The target is a DUF1311 domain-containing protein from Alcaligenaceae.

Target sequence: MKNFYVLLVLPALLSPKLSHAQMYSGEYQQCNQAISTIDIIECVGKLTKKWDTRLNQAYKDLMERSNDAQKASLKTSQRLWIQYRDANCGFYADADGTISRIQASECLRHMTMQRSCEMEAANRGEGGPEPGCE

Starting nanobody binder, numbered sequentially: QVQLQESGGGLVQAGGSLRLSCAASGRTSEIFEAGWFRQAPGKEREFVAAIVWDDGITNYADSVKGRFTISRDNAKNTVYLQMNSLKPEDTAVYYCAALVELTRYRFKQYWGQGTQVTVSS

Computed backbone of the complex, before any changes:
């Protein structure tokens, strides 16, 4: 039991080391300087729209180059991803307190960014990451 | 959808007071935060004050603390900004904003058309 608690604490304490891959890191930090929840959520929402545009383009490109079996798999995976995203970000929205809205909004940004980068990588193959995707 | 309508702007001498109102209509039960922002010519929009709908917690920009008071009237779905000790640098178009829950995890900002406040020296 004591070893289990130590392991849970250590990963949380090391989170800043992985700042580019995690929620509240990278481009989110430009939104974190705002004072109001309204401003923060607007800022995060603009970033999410940027990633949504990239995701839609990457999905389109990948569908166009895919064979019929791959197209079916991609449609299925994207439907499941949307459901997972909605449930996962709903978890953050259900938290108590006023910060839950910021957390849910950042969840949407982070997941949309990650999915965009996954799809762009699939389109590119073994090449290096796209900008913002490290 | 939520519609926001500001009123109460005008011309006032330095040291004076104004009270801005923002009437919300539409799906107002889904508002969970409202506030005031302002934009002077040639400048970016800046935060002024906000109030959390449920618990009434307020937040203010440093430049207005002690001079401005945000409040709300639940029965009227209206947010107020009482502006005292006005200065020429308070001159701007004042916008009402509301943060609305569209779904459990999706939120949207709605904005009014703005009301002009002019503080003469």
């Amino acid at each position: 039991m004591k070893n289990f608690y130590v392991l849970l604490v250590l990963p949380a304490l090391l989170s800043p080391k992985l700042s580019h891959a995690q929620m509240y890191s990278g481009e989110y930090q430009q939104c974190n300087q705002a004072i109001s929840t309204i401003d923060i959520i607007e800022c995060v929402g603009k970033l999410t729209k940027k990633w949504d545009t990239r995701l839609n383009q990457a999905y389109k490109d990948l569908m166009e180059r895919s064979n019929d079996a791959q197209k079916a798999s991609l449609k299925t995976s994207q439907r499941l991803w949307i459901q997972y995203r909605d449930a996962n970000c709903g978890f953050y929205a259900d938290a108590d307190g006023t910060i839950s809205r910021i957390q849910a909004s950042e969840c949407l940004r982070h997941m949309t960014m990650q999915r965009s980068c996954e799809m762009e990588a699939a389109n590119r193959g073994e090449g290096g990451p796209e900008p913002g995707c490290e | 959808q939520v519609q926001l309508q500001e009123s109460g702007g005008g011309l006032v001498q330095a040291g004076g007071s104004l009270r801005l109102s923002c009437a919300a209509s539409g799906r107002t039960s889904e508002i969970f935060e409202a506030g005031w922002f302002r934009q002077a010519p040639g400048k970016e929009r800046e935060f002024v004050a906000a109030i959390v709908w449920d618990d009434g917690i307020t937040n203010y920009a440093d430049s207005v603390k002690g001079r401005f008071t945000i409040s709300r009237d639940n029965a009227k779905n209206t947010v107020y900004l009482q502006m005292n000790s006005l200065k020429p640098e308070d001159t701007a178009v004042y916008y009402c904003a509301a943060l609305v829950e569209l779904t459990r995890y999706r939120f949207k900002q709605y904005w009014g058309q703005g009301t002009q406040v002019t503080v003469s020296s």

All structures and outcomes here come from computation, not from experiment.

## Trial 1

Binder F32 rests on target R101, while binder Y105 hydrogen-bonds to target D86 and touches C89, G90 and L108. Is F32Q+Y105N predicted to bind more strongly or more weakly than the start?

More weakly, so the start stays. The variant has no reliable pose. Losing aromatic surface may hurt, but neither swap is tested alone.

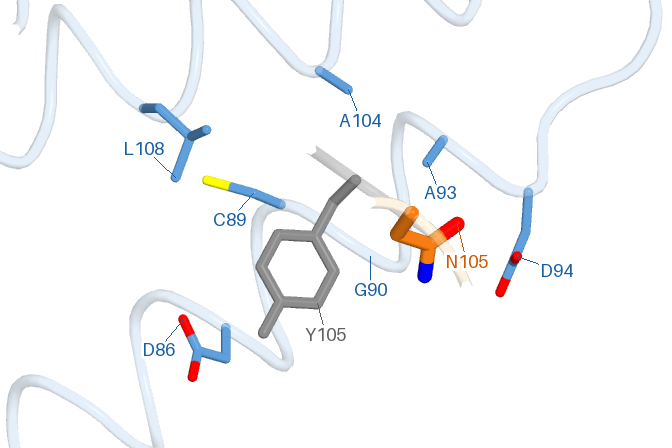
Y105N overlaid on the earlier pose near target D86 and C89, with the old side chain gray, the new one orange and target residues blue. Here and below, any dashes link polar atoms that lie close in one sampled model; a bond that most other predictions lack is treated as absent in the text.

## Trial 2

Binder A34 grazes target I38, and binder F107 lies against target R101. Is A34V+F107Y predicted to be the better binder?

Yes, and it becomes the best design so far. Both positions keep their partners. Binder F37 gains target S36, while binder A97 and Y105 lose target I38 and G90, respectively. These shifts do not clearly explain the gain.

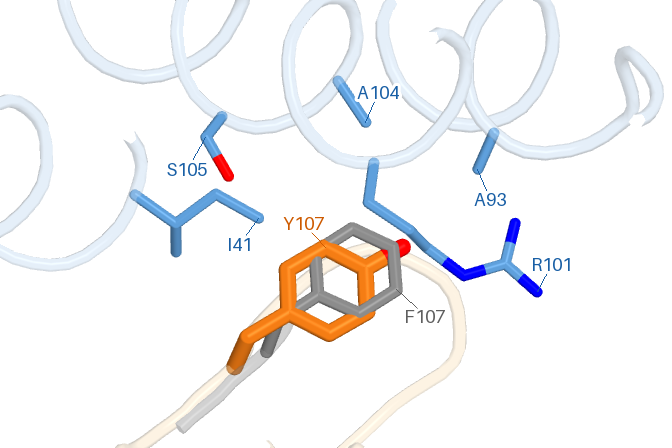
F107Y near target I41, R101 and S105.

## Trial 3

Binder F32 touches target R101, and binder R106 sits near the like-charged target R85. Binder Q109 hydrogen-bonds to the backbone of target I38 and touches I41 and E42. If we introduce F32W+R106Q+Q109V, does predicted binding go down?

No, it goes up, and all three swaps carry forward. W32 keeps target R101, Q106 touches target L108, and V109 meets target I38 and E42. Less charge repulsion and nonpolar packing may outweigh the lost hydrogen bonds, including one from binder R104 to target G90's backbone.

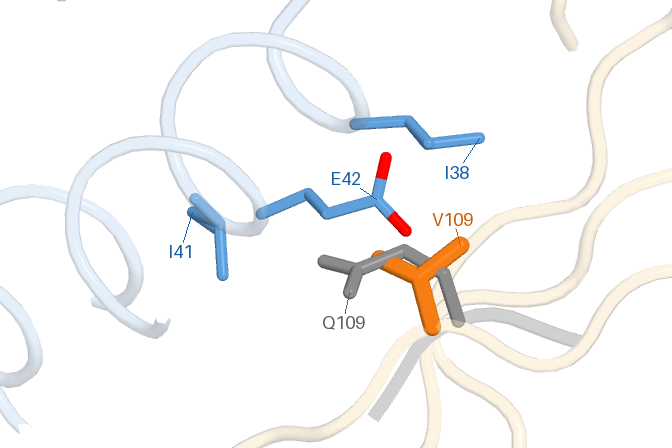
Q109V beside target I38, I41 and E42.

## Trial 4

Binder L99 leans on target I41, and binder R104 forms a salt bridge with target D94. If we make L99R+R104S, do we lose predicted affinity?

Yes, it falls sharply, and no dependable pose emerges. Serine cannot form the salt bridge, and arginine probably suits the nonpolar I41 poorly.

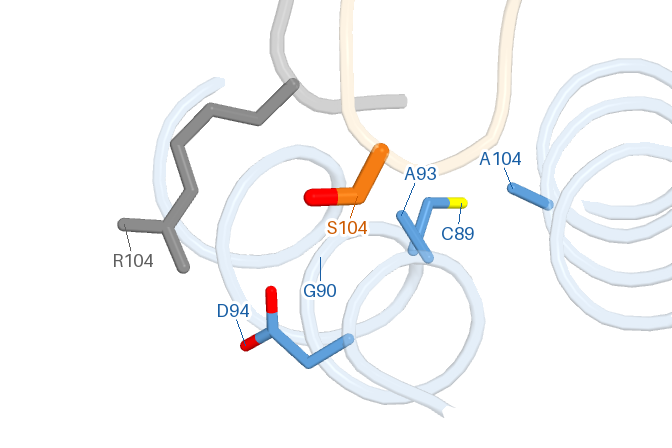
R104S overlaid on the earlier pose near target G90 and D94.

## Trial 5

Binder L99, R104 and Y107 contact target I41, D94 and R101, respectively, and binder Y105 hydrogen-bonds to target R85 and D86. Is L99M+R104H+Y105F+Y107R predicted to be stronger or weaker than the best design so far?

Far weaker, with its placement uncertain. Mostly neutral histidine likely forfeits the salt bridge, and R107 may repel target R101.

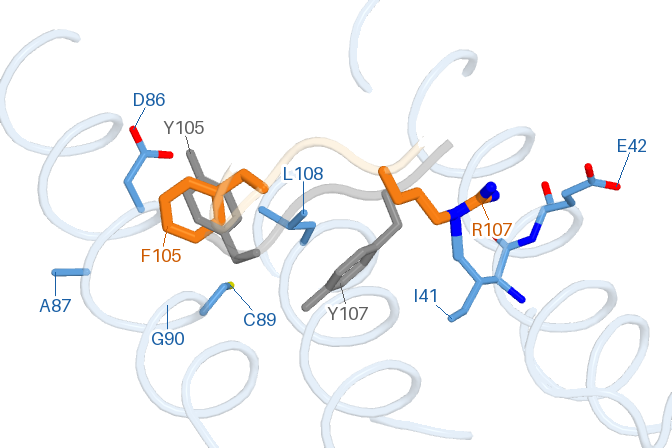
Y105F+Y107R with target I41, E42, D86 and C89.

## Trial 6

Binder T103 has no steady partner, while binder Y105 bonds to target R85 and D86 and covers C89 and L108. Is T103S+Y105A predicted to be the better binder?

No, it is predicted comparable and is not kept. S103 also lacks a partner, and A105 touches only target C89. The tyrosine's hydrogen bonds appear dispensable.

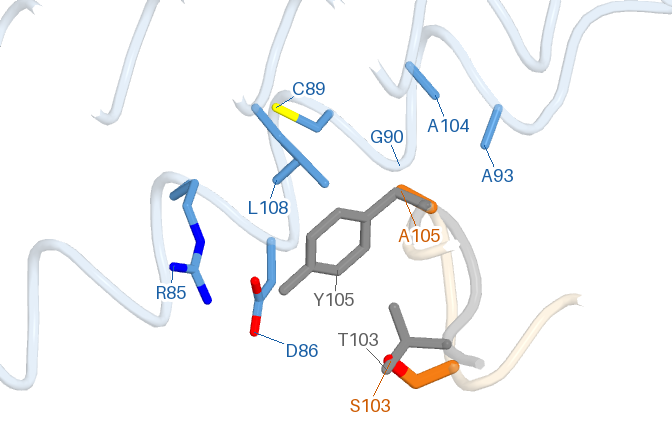
T103S+Y105A with target R85, D86 and C89.

## Trial 7

Binder G35 brushes target I38, and binder Y105 still occupies the patch around target D86. If we introduce G35T+Y105M, does predicted binding go down?

Yes, it drops steeply. M105 packs broadly, reaching target A93 and A104, and T35 still only brushes I38. Among other shifts, binder E33 loses target I38 and binder W111 loses its hydrogen bond to target E42. Adding a side chain at 35 may disturb the fit, though methionine could also be responsible.

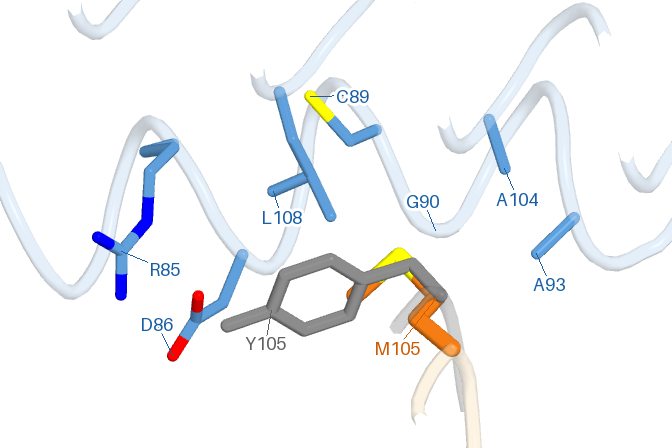
Y105M near target D86, C89, A93 and A104.

## Trial 8

Binder R104, Y105, Q106 and Y107 meet target D94, D86, L108 and R101, respectively. If we make R104K+Y105F+Q106L+Y107I, do we lose predicted affinity?

Yes, a great deal. K104 keeps the salt bridge, F105 packs without hydrogen bonds, L106 scarcely reaches target L108, and I107 touches target I41 and R101. Most contacts survive, so the cause is unclear. Arginine's shape at 104 or the ring at 107 may matter.

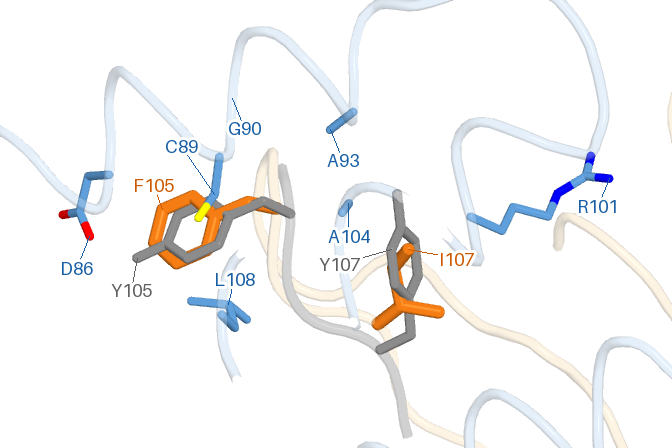
Y105F+Y107I near target D86, R101 and L108.

## Trial 9

Binder I57 makes no lasting contact, while binder Y105 engages target R85, D86, C89 and L108. Is I57S+Y105A predicted to be stronger or weaker than the best design so far?

Stronger, and both swaps are kept. S57 has no steady partner, and A105 retains only target C89. Y105A gives a tie when paired with T103S, so its companion swap seems to matter, though the contacts do not show why.

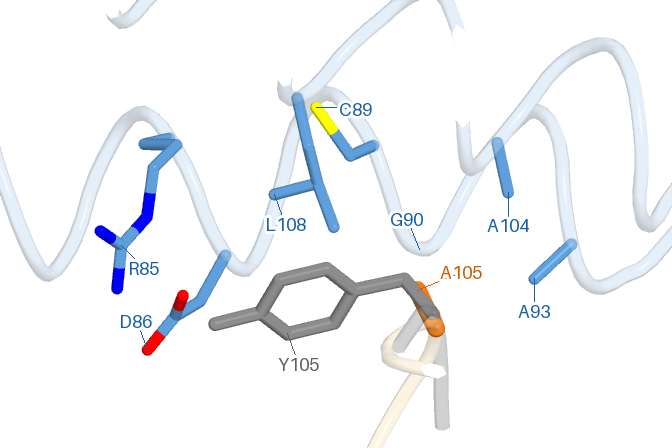
Y105A near target D86, C89 and L108.

## Trial 10

Binder V52 rests on target T98, and binder A105 on target C89. Is V52F+A105V predicted to be the better binder?

No, it is predicted comparable, so the design stays unchanged. F52 keeps T98, and V105 adds target D86 and L108. Extra contact does not necessarily bring a benefit.

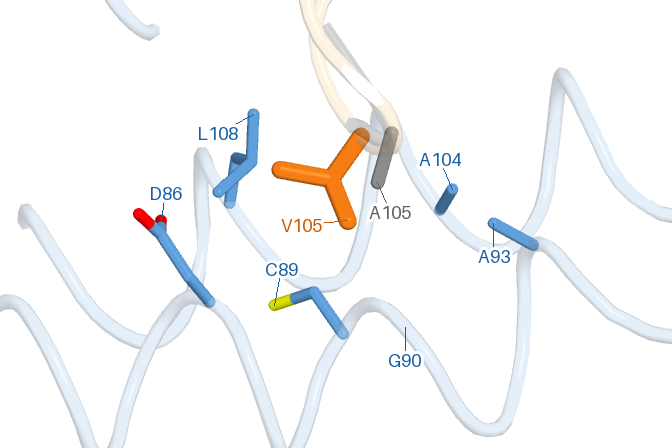
A105V beside target D86, C89 and L108.

## Trial 11

Binder D54 and R104 form salt bridges with target R101 and D94, respectively. Binder Y107 also touches R101, while binder N59 has no steady partner. If we introduce D54E+N59Y+R104G+Y107I, does predicted binding go down?

Yes, it drops sharply. E54 sits near the like-charged target D96, G104 only grazes target D86, and Y59 finds no partner. I107 touches target I41 and R101, but losing both salt bridges probably dominates.

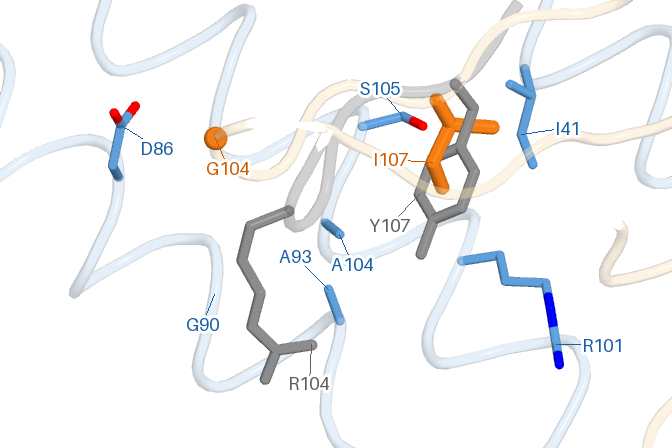
R104G+Y107I with target I41, D86 and R101.

## Trial 12

Binder V52 touches target T98, binder L99 touches target I41, and binder D54 and Y107 share target R101. If we make V52D+D54S+L99R+Y107T, do we lose predicted affinity?

Yes, heavily, and the variant cannot be placed reliably. Likely causes are the new charges at two packing positions and the loss of both an acid and a ring beside R101.

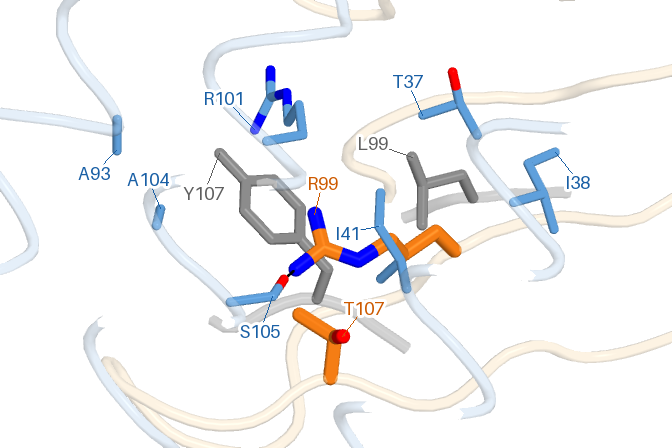
L99R+Y107T with target I38, I41 and R101.

## Trial 13

Binder D54 pairs with target R101, binder A105 touches target C89, and binder V109 meets target I38 and E42. Is D54K+A105D+V109I predicted to be stronger or weaker than the best design so far?

Far weaker. K54 loses the salt bridge, and D105 puts a negative charge near target D86. These changes probably outweigh the contact I109 adds with target I41.

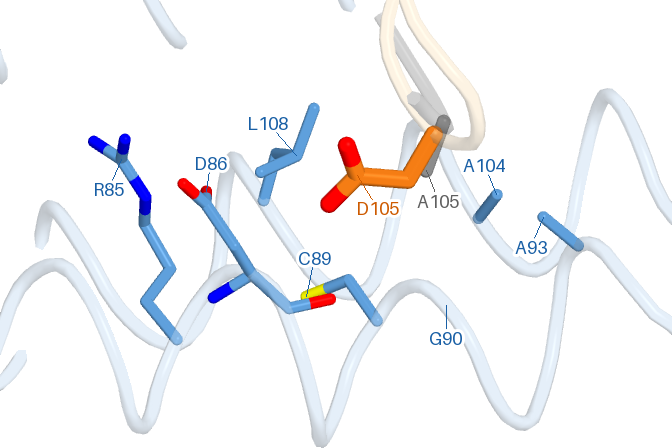
A105D near target R85, D86 and C89.

## Trial 14

Binder D54, L99 and A105 contact target R101, I41 and C89, respectively. Is D54T+L99F+A105H predicted to be the better binder?

No, it is predicted far worse, with no trustworthy pose. Threonine lacks the charge for the salt bridge, and the two new rings may crowd the interface.

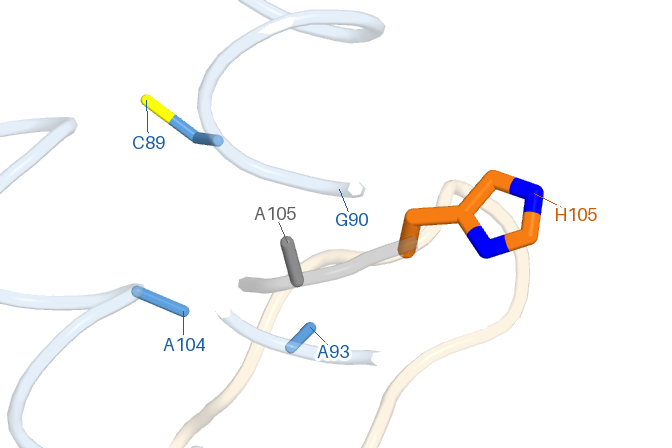
A105H overlaid on the earlier pose near target C89, G90 and A93.

## Trial 15

Binder V34 grazes target I38 and binder V52 touches target T98, while binder E101 and L102 have no steady partners. If we introduce V34A+V52F+E101Q+L102E, does predicted binding go down?

No, it goes up, and all four swaps carry forward. Their own contacts are unchanged. Binder A105 gains target L108 and binder W111 gains target I38, while binder F47 loses target I35. A subtle reseating may help, but no single swap can take the credit.

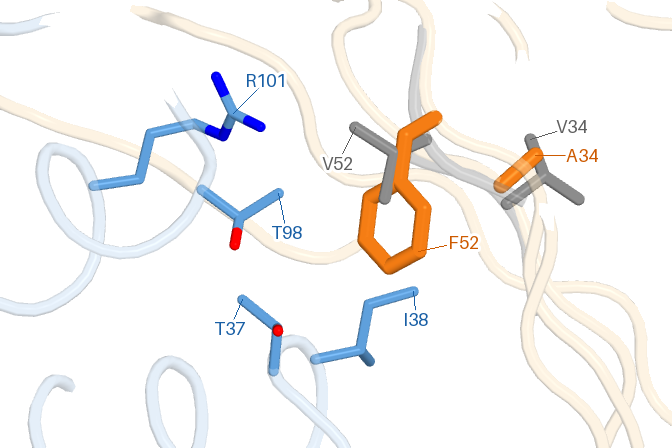
V34A+V52F with target I38, T98 and R101.

## Trial 16

Binder A34 lightly touches target I38, and binder Y107 lies against target R101. If we make A34R+Y107F, do we lose predicted affinity?

No, it holds about level, and the best design so far stays. R34 makes no steady contact, while F107 meets target A93, R101 and A104. The hydroxyl at 107 seems optional.

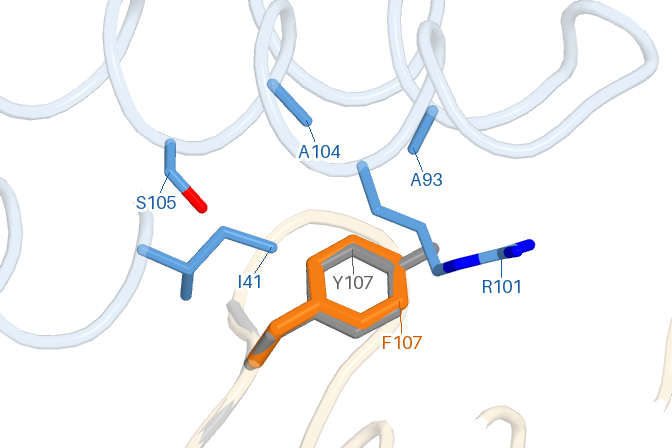
Y107F near target A93, R101 and A104.

## Trial 17

Binder G35 brushes target I38, binder L99 touches target I41, and binder D54 and R104 pair with target R101 and D94. Is G35R+D54G+L99Y+R104Y predicted to be stronger or weaker than the best design so far?

Far weaker, and no clear pose results. Removing two salt bridges while adding bulk near I38 and I41 plausibly explains the loss.

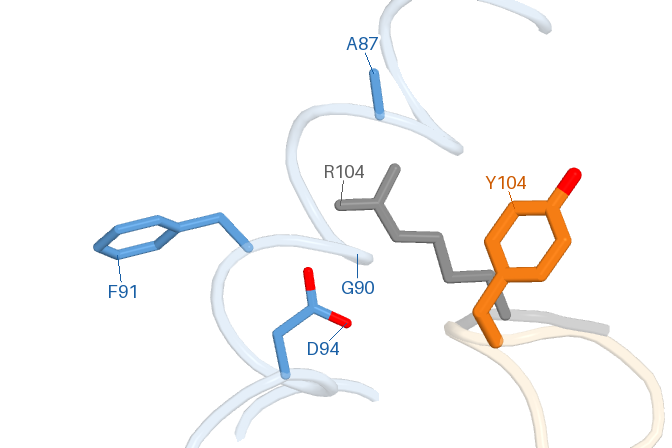
R104Y overlaid on the earlier pose near target G90, F91 and D94.

## What this target wants

The best design overall comes from trial 15 and is predicted to bind far better than the start. It carries F32W+V52F+I57S+E101Q+L102E+Y105A+R106Q+F107Y+Q109V.

Final sequence: QVQLQESGGGLVQAGGSLRLSCAASGRTSEIWEAGWFRQAPGKEREFVAAIFWDDGSTNYADSVKGRFTISRDNAKNTVYLQMNSLKPEDTAVYYCAALVQETRAQYKVYWGQGTQVTVSS

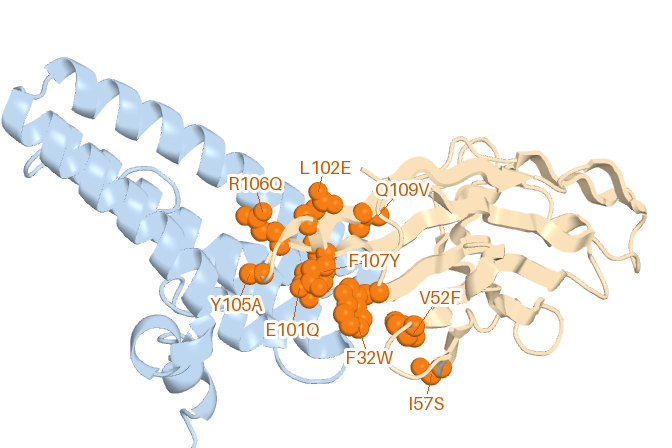
The final complex, with the target pale blue, the binder pale orange and side chains that differ from the start as orange spheres.

Because the swaps come in groups, preferences at single positions are inferences. The predictions favor complementary charges: binder D54 against target R101, and binder R104 against target D94. Binder R45, never varied, pairs with target D39 and E42.

They also favor nonpolar packing around target I38 and I41, supplied by binder F37, A97, L99, V109 and W111, and aromatic rings at binder 32 and 107 against target R101. Target T98 accepts valine or phenylalanine at binder 52. A small alanine suffices at binder 105, and neutral glutamine suits 106.

On the binder, the predictions argue against replacing D54 or R104, even conservatively, and against enlarging G35, putting a charge or ring at 99, placing an acid at 105, or removing the ring at 107.